# Substitutions in a minibinder against a TOBE domain-containing protein

The target is a TOBE domain-containing protein from a Kiritimatiellia bacterium.

Target sequence: MNFFTGTIEPAEGGLWFNEGGFRVRLSDELAARADAWSGKEVVFGIRPEDIADTLYVGNPAPDHCLKARVDVIEPMGAEVFIYFTTGRHSFVARMNTTEQAEVNQELSLIFSMKKAHLFHPETGARLA

Starting binder: GREEILRILEELIDHLRRLLRERRPFNRAFFARAFRRVLRPFPSLRLARWAFAYARDDEEQIEVAASFRHRARREIERLAAQ

Computed backbone of the complex, before any changes:
Amino acid sequence: MNFFTGTIEPAEGGLWFNEGGFRVRLSDELAARADAWSGKEVVFGIRPEDIADTLYVGNPAPDHCLKARVDVIEPMGAEVFIYFTTGRHSFVARMNTTEQAEVNQELSLIFSMKKAHLFHPETGARLA
Amino acid sequence: GREEILRILEELIDHLRRLLRERRPFNRAFFARAFRRVLRPFPSLRLARWAFAYARDDEEQIEVAASFRHRARREIERLAAQ
């Protein structure tokens, strides 16, 4: 699982996780659990398989998208593990070997926000 | 030093991969403690304990271990360039 430190912010009728370099809208389910954390620091979690390149996604929801730079590409047979940086965080995505990426390329990525997690910034306890 | 850390991480990962191949059980608590101890010199990697705690199965635990080996290598390279 990848972890990002950032803040919960109310905006546009919902709750958002703001990493500092990008923001993503929480699902309604996760937002209901995060209401008490509005304006506070949290840790956001998402697994490598729940990250995709928007180039290969039909109608990507803009509220779930971010830009990140390719740091390392690690082939693993039928899959590729691509390590990214946002400048603030490093993370890894599991992508298909037929998808094209180059080191130092900036990609537009989408998170599967229904698979996202929030954690207490000090204890690591799941916030529900 | 730092090269020893990477060697230890590689040995732990190879051991986990062998156990998975042989369908032998992981001692998850033992490996989580071993990885946390080795990664302790890297405050930027302090969330490693959470990644191992929230791993769903033995395969994800290996994925997490490999990810933190890569991050440790990058951190060592970054510190050497300062």

All structures and outcomes here are computed rather than measured, so any effect on binding is at best a plausible prediction.

## The loop and its flanking helices

Trial 1 makes the binder substitution Arg56Gln, which underperforms the reference (the best design so far, here the starting binder) by a wide margin in silico. Arg56, in the loop between helices 3 and 4, forms a salt bridge with target Glu49 and lies against target Arg47 despite their like charges. Neutral glutamine cannot keep that bridge, which may matter, but the variant has no reliable pose to inspect.

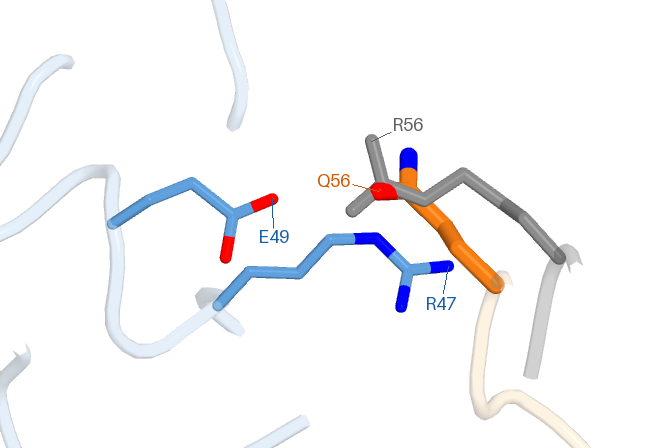
Arg56Gln, with the old side chain in gray, the new one in orange, and target Arg47 and Glu49 in blue. Throughout, dashed lines are the polar contacts of just the one model drawn; the text counts only contacts that most of the models share.

Trial 2 combines Arg56Lys with Ala66Gly and underperforms. Lysine keeps the charge but lacks arginine's flat, branched tip. Ala66 only grazes target Tyr83, though glycine could loosen helix 4. The pose is uncertain, and either substitution could be responsible.

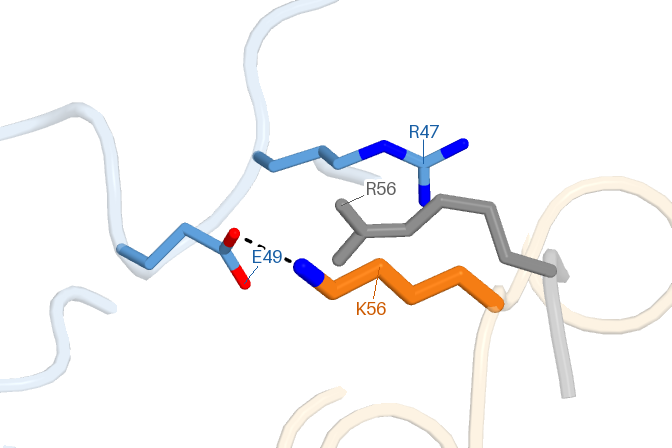
Arg56Lys beside target Arg47 and Glu49.

In trial 3, Ala51Glu and Glu60Met together fall far below the reference, with no dependable pose. Ala51 in helix 3 rests on target Phe3, a greasy spot that probably suits a carboxylate poorly. Glu60 in helix 4 forms a salt bridge with target Arg47, which methionine cannot reproduce.

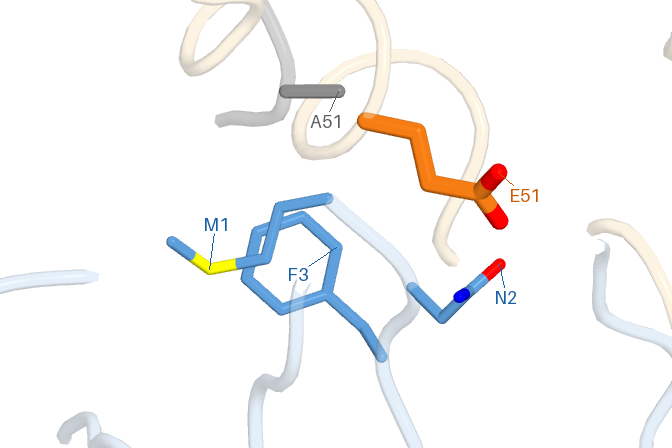
Ala51Glu near target Met1, Asn2 and Phe3.

Trial 4, Tyr54Gly with Glu60Tyr, underperforms heavily. Tyr54 in helix 3 packs against target Phe119 and Arg126, hydrogen-bonds to the backbone of target Gly124 and Arg126, and bonds through its own backbone to target Arg47. The pair removes this side chain and the charge at 60, and no trustworthy pose emerges.

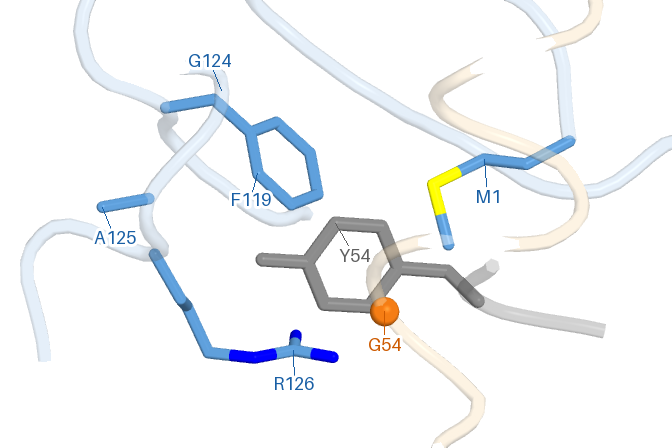
Tyr54Gly, overlaid on the reference pose, near target Phe119, Gly124 and Arg126.

Trial 5 pairs Tyr54Phe with Arg74Asp and does much worse in silico. Phenylalanine keeps the ring but lacks the hydrogen-bonding hydroxyl. Aspartate puts a negative charge where binder Arg74 pairs with target Asp71. Both are plausible costs, though the pose is too uncertain to confirm either.

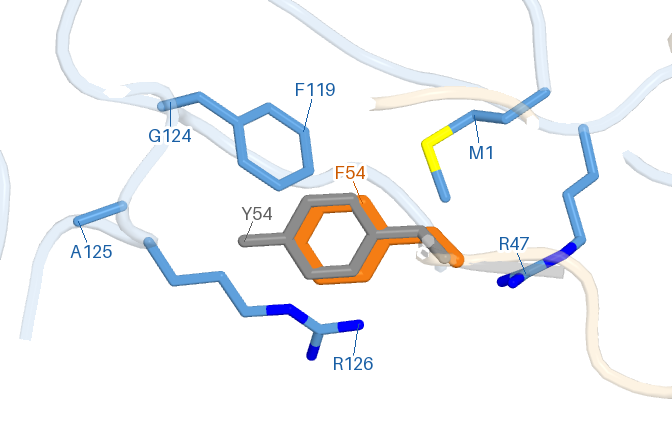
Tyr54Phe among target Arg47, Phe119, Gly124 and Arg126.

## Helix 4 at the target's strands

Trial 6 introduces His70Tyr and Arg74Lys, and the pair outperforms the reference. Like histidine, Tyr70 packs on target Val72 and Tyr83, but it also touches and hydrogen-bonds to target Asp71. Lys74 preserves the salt bridge to that aspartate. Tyrosine's longer reach may explain the gain, although neither substitution is tested alone. Both enter the new reference.

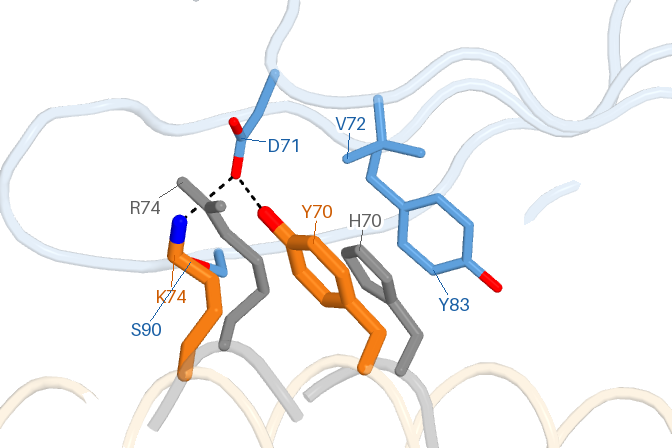
His70Tyr and Arg74Lys with target Asp71, Val72, Tyr83 and Ser90.

## Helix 3 and neighboring positions

Trial 7, Trp50Leu, underperforms. Trp50 in helix 3 stretches from target Phe3 and Val43 to the loop residues Pro121, Thr123 and Gly124. Leucine reaches only Gly124, and new contacts between binder Arg46 and target Glu122 apparently do not compensate. Hydrophobicity alone seems insufficient without the broad indole ring.

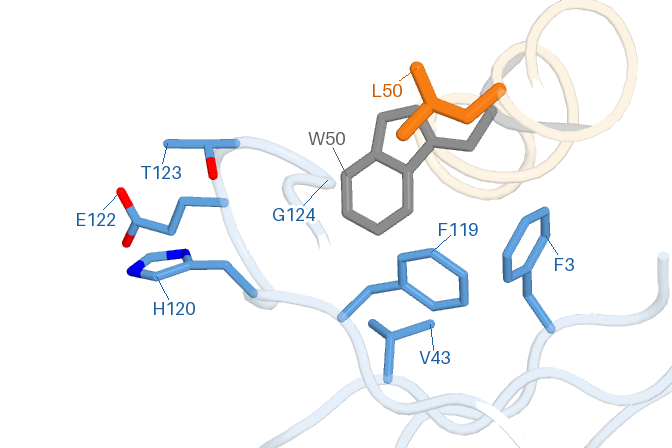
Trp50Leu near target Phe3, Val43, Thr123 and Gly124.

With Tyr54Val, trial 8 underperforms by a large margin. Valine keeps the backbone hydrogen bond to target Arg47 and packs on target Met1 and Phe119, but loses tyrosine's contacts with target Gly124 and Arg126. This single substitution suggests that reaching that loop matters.

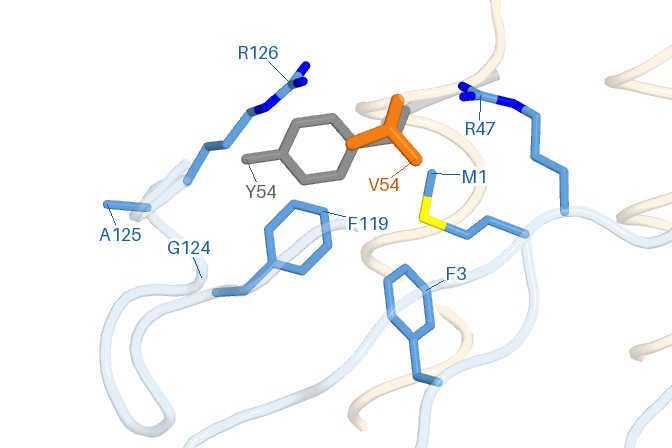
Tyr54Val with target Met1, Arg47, Phe119, Gly124 and Arg126.

Trial 9 combines Arg56Tyr and Arg71Ile, ending far behind the reference and without a credible pose. Tyrosine offers no positive charge to target Glu49. Binder Arg71 only brushes target Asn2 and Ser90 in this reference, so position 56 is the likelier cause, though the pairing leaves that open.

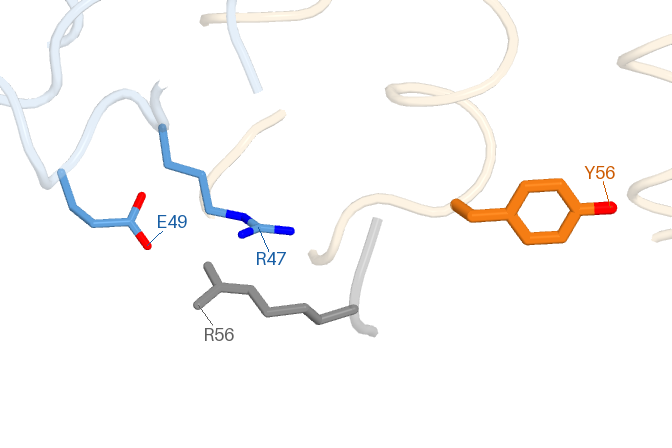
Arg56Tyr, overlaid on the reference pose, beside target Arg47 and Glu49.

In trial 10, Tyr54Asp with Glu63Ala underperforms, and the binder settles in a different pose. Asp54 trades tyrosine's contacts for a hydrogen bond to the backbone of target Met1. Position 63 leaves target Phe81 and lands on target Phe119 and Gly124. These contacts reflect the rearrangement and say little about either residue in the original pose.

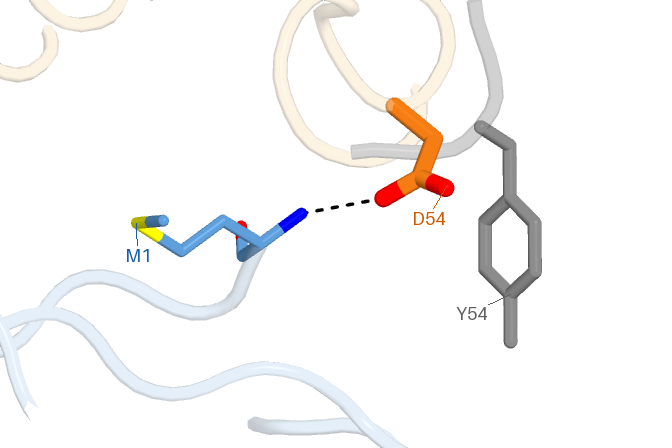
Tyr54Asp near target Met1, with the reference binder overlaid on the new pose.

Trial 11 makes Leu47Phe, which outperforms the reference in silico and is carried forward. Both side chains sit on target Phe3 and Val43, so the partners alone do not explain the gain. The larger aromatic ring plausibly covers this hydrophobic strand surface more fully.

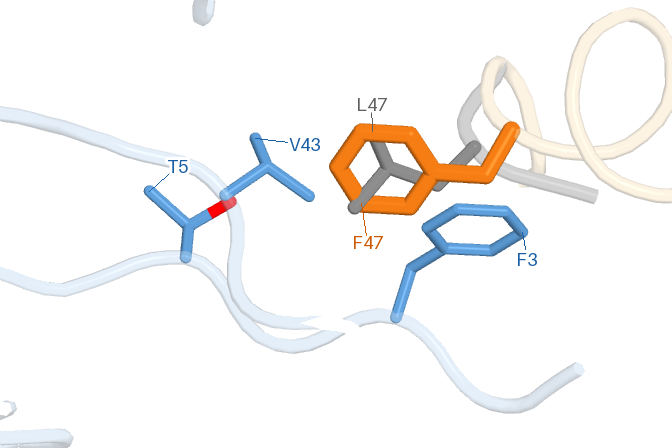
Leu47Phe with target Phe3, Thr5 and Val43.

## Charges along helix 4

Ala66Arg and Glu77Arg, in trial 12, together outperform the reference. Where alanine merely skims target Tyr83, Arg66 forms a salt bridge with target Glu74 and packs on target Met76, using both its charged tip and its long stem. Binder Lys74 also gains a hydrogen bond to target Ser90. Position 77 has no lasting target contact before or after, but could contribute through overall charge. Both substitutions are kept.

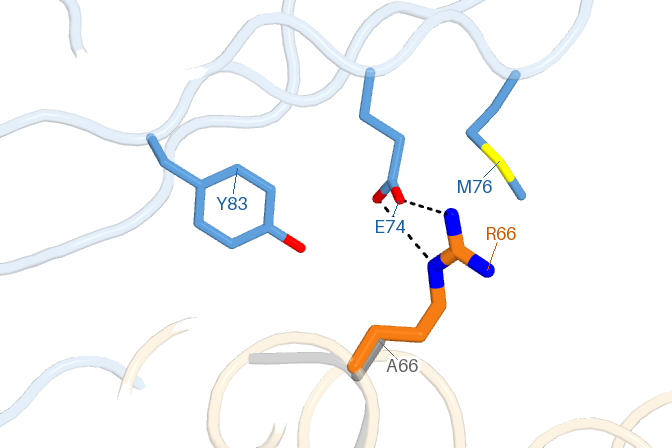
Ala66Arg with target Glu74, Met76 and Tyr83.

## The face of helix 3

Trial 13, Trp50Arg, underperforms sharply. Arginine hydrogen-bonds to the backbone of target Thr123 and touches target Gly124, but gives up target Phe3, Val43 and Pro121. Binder Phe47 picks up target Phe119 and Gly124, to no net benefit. A slender, charged side chain appears to be a poor replacement for the indole.

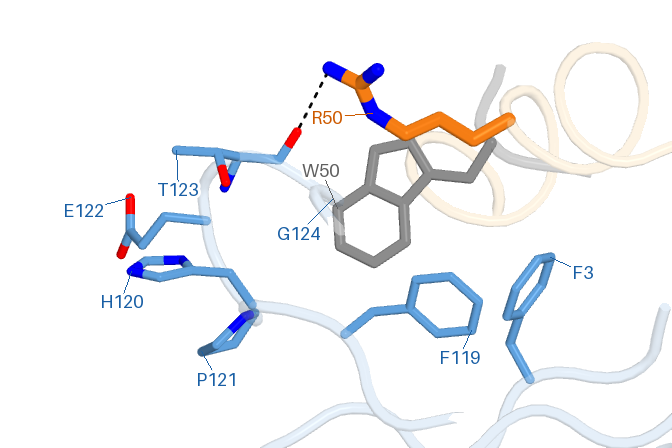
Trp50Arg near target Phe3, Pro121, Thr123 and Gly124.

Trial 14 joins Trp50Ala to Glu63Lys and falls far short, leaving the pose unresolved. Alanine removes the ring that spans the hydrophobic patch. Lysine reverses the charge of Glu63, which packs on target Phe81 and forms a salt bridge with target Arg94, although it also lies near target Glu49. The two effects cannot be separated.

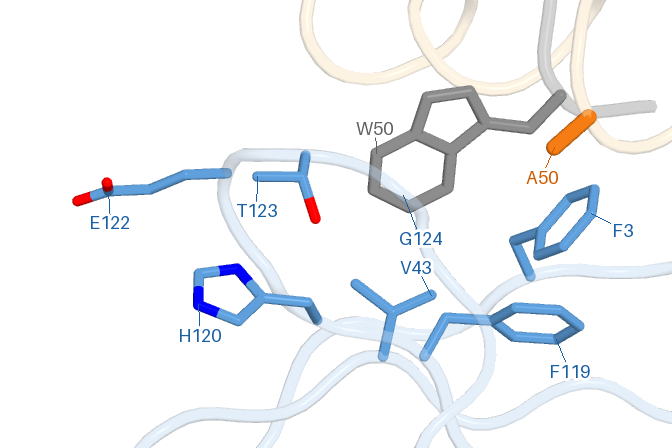
Trp50Ala near target Phe3, Val43, Thr123 and Gly124.

In trial 15, Phe47Leu with Ala48Pro underperforms. Leu47 holds no stable contact with target Phe3 or Val43, and binder Arg71 loses its hydrogen bonds to target Asn2 and Ser90. Position 48 makes no sustained target contact either way, but proline could distort helix 3.

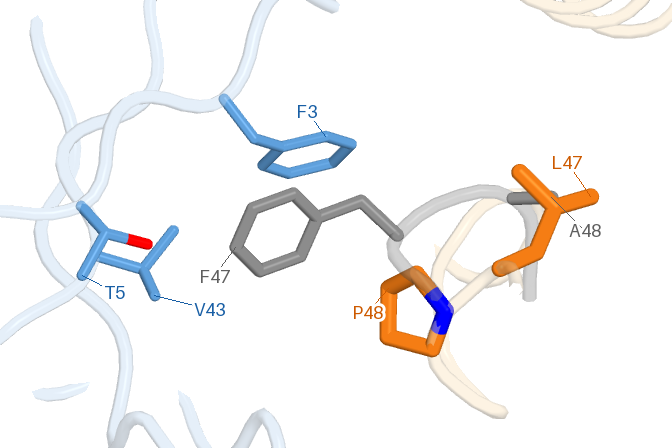
Phe47Leu and Ala48Pro near target Phe3, Thr5 and Val43.

Trial 16 tries Phe47Leu with Ala53Asp and also trails the reference in silico. Leucine retains target Phe3 but loses target Val43, while binder Trp50 adds a contact with target Glu122. Neither residue at 53 engages the target consistently. The result agrees with trial 11, though the aspartate may share the cost.

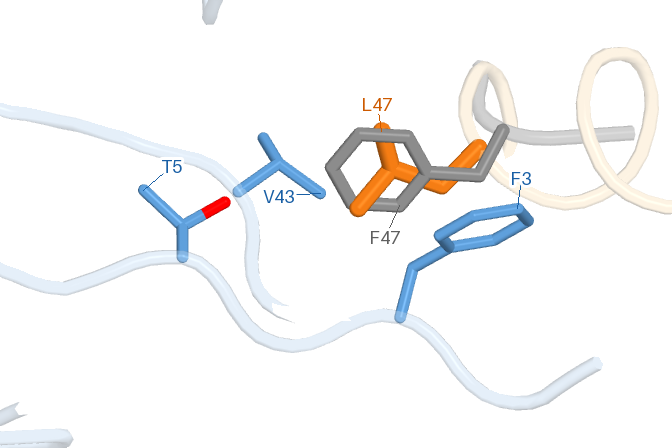
Phe47Leu beside target Phe3, Thr5 and Val43.

Phe47Leu and Trp50Arg, combined in trial 17, underperform greatly. Leu47 keeps only target Val43. Arg50 touches target Phe3 and Gly124 and bonds to the backbone of target Thr123, but misses Val43 and Pro121. Binder Arg66 also loses its salt bridge to target Glu74. Given trial 13, Trp50Arg alone could account for a drop this large.

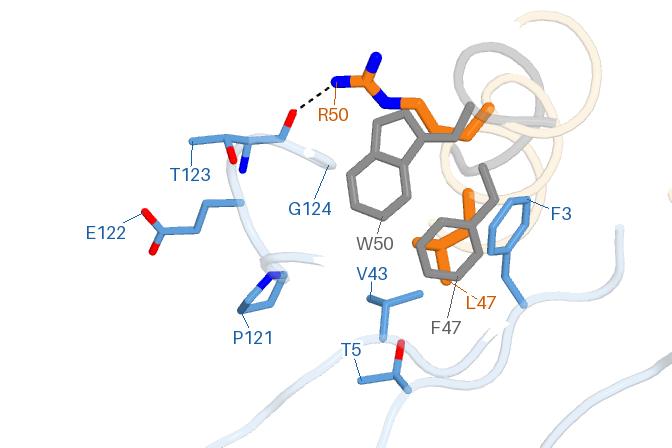
Trp50Arg and Phe47Leu with target Phe3, Val43, Pro121, Thr123 and Gly124.

## Around target Arg47

Trial 18, Tyr54Glu with Arg56Asp, lands far below the reference. Glu54 forms a salt bridge with target Arg126, touches target Met1 and Phe119, and keeps its backbone bond to target Arg47, but loses the hydrogen bonds to the Gly124 and Arg126 backbone. Asp56 pairs with target Arg47 in place of Glu49. Matching these charges apparently does not replace what tyrosine and arginine provide.

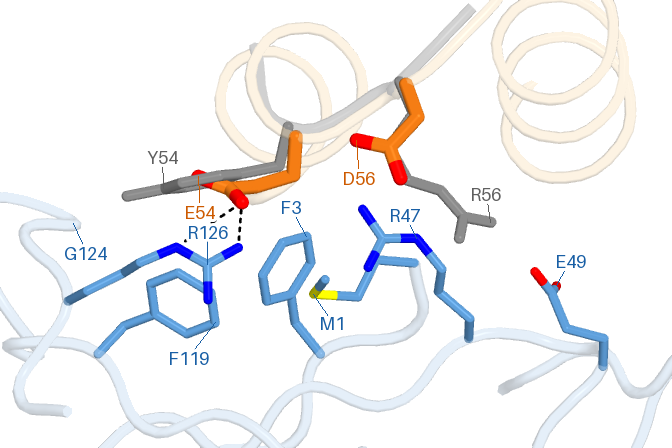
Tyr54Glu and Arg56Asp with target Arg47, Glu49, Phe119, Gly124 and Arg126.

In trial 19, Arg56Tyr with Val64Met underperforms substantially. Tyr56 packs on and hydrogen-bonds to target Arg47, but the bridge to target Glu49 is gone. Met64 packs on target Met1, which valine hardly reaches, and binder Phe68 gains target Phe3. Meanwhile, binder Glu63, Arg69 and Arg71 lose contacts with target Phe81, Glu74 and Asn2, respectively, suggesting that helix 4 sits less well.

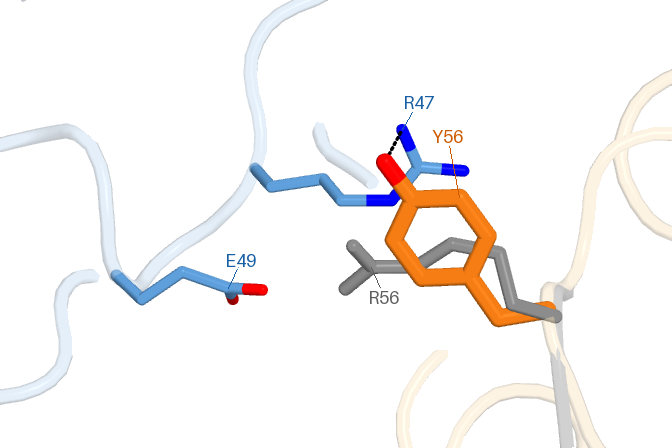
Arg56Tyr with target Arg47 and Glu49.

## The resulting design

The best design overall comes from trial 12 and carries Leu47Phe, Ala66Arg, His70Tyr, Arg74Lys and Glu77Arg. It far outperforms the starting binder in silico, and its interface is predicted with confidence.

Final binder: GREEILRILEELIDHLRRLLRERRPFNRAFFARAFRRVLRPFPSLRFARWAFAYARDDEEQIEVARSFRYRARKEIRRLAAQ

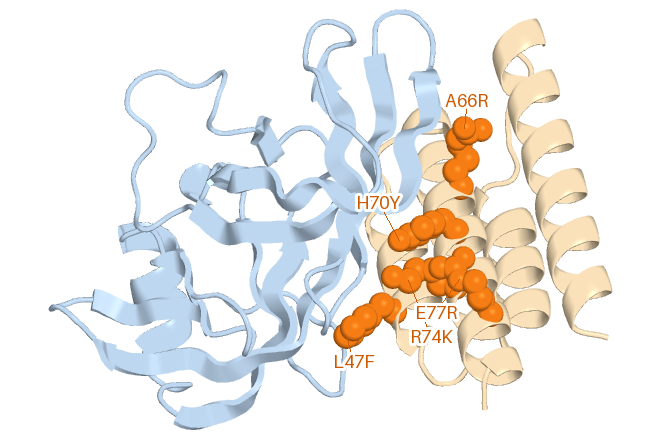
The final complex, with the target pale blue, the binder pale orange and the side chains that differ from the start as orange spheres.

## What the target wants

The predictions favor an aromatic face on binder helix 3. Phe47 and Trp50 cover target Phe3 and Val43, with small Ala51 alongside, while Trp50 and Tyr54 reach the target loop around Gly124. Single substitutions support the large rings at 47, 50 and 54, though the value of the Tyr54 hydroxyl is never isolated.

In the binder loop, they favor Arg56 facing target Glu49. Along helix 4, they favor complementary charges: Glu60 and Glu63 opposite target Arg47 and Arg94, Arg66 and Arg69 opposite target Glu74, and Lys74 opposite target Asp71. Tyr70 adds packing and a hydrogen bond, and Arg71 bonds to target Asn2 and Ser90. Support for these helix 4 choices comes from modelled contacts and paired substitutions, so it is less direct.

The predictions disfavor shrinking the aromatic side chains, putting charges at 50 or 54, replacing Arg56, and reversing charges that already have a partner. New salt bridges or hydrogen bonds do not rescue any variant that gives up Trp50, Tyr54 or Arg56.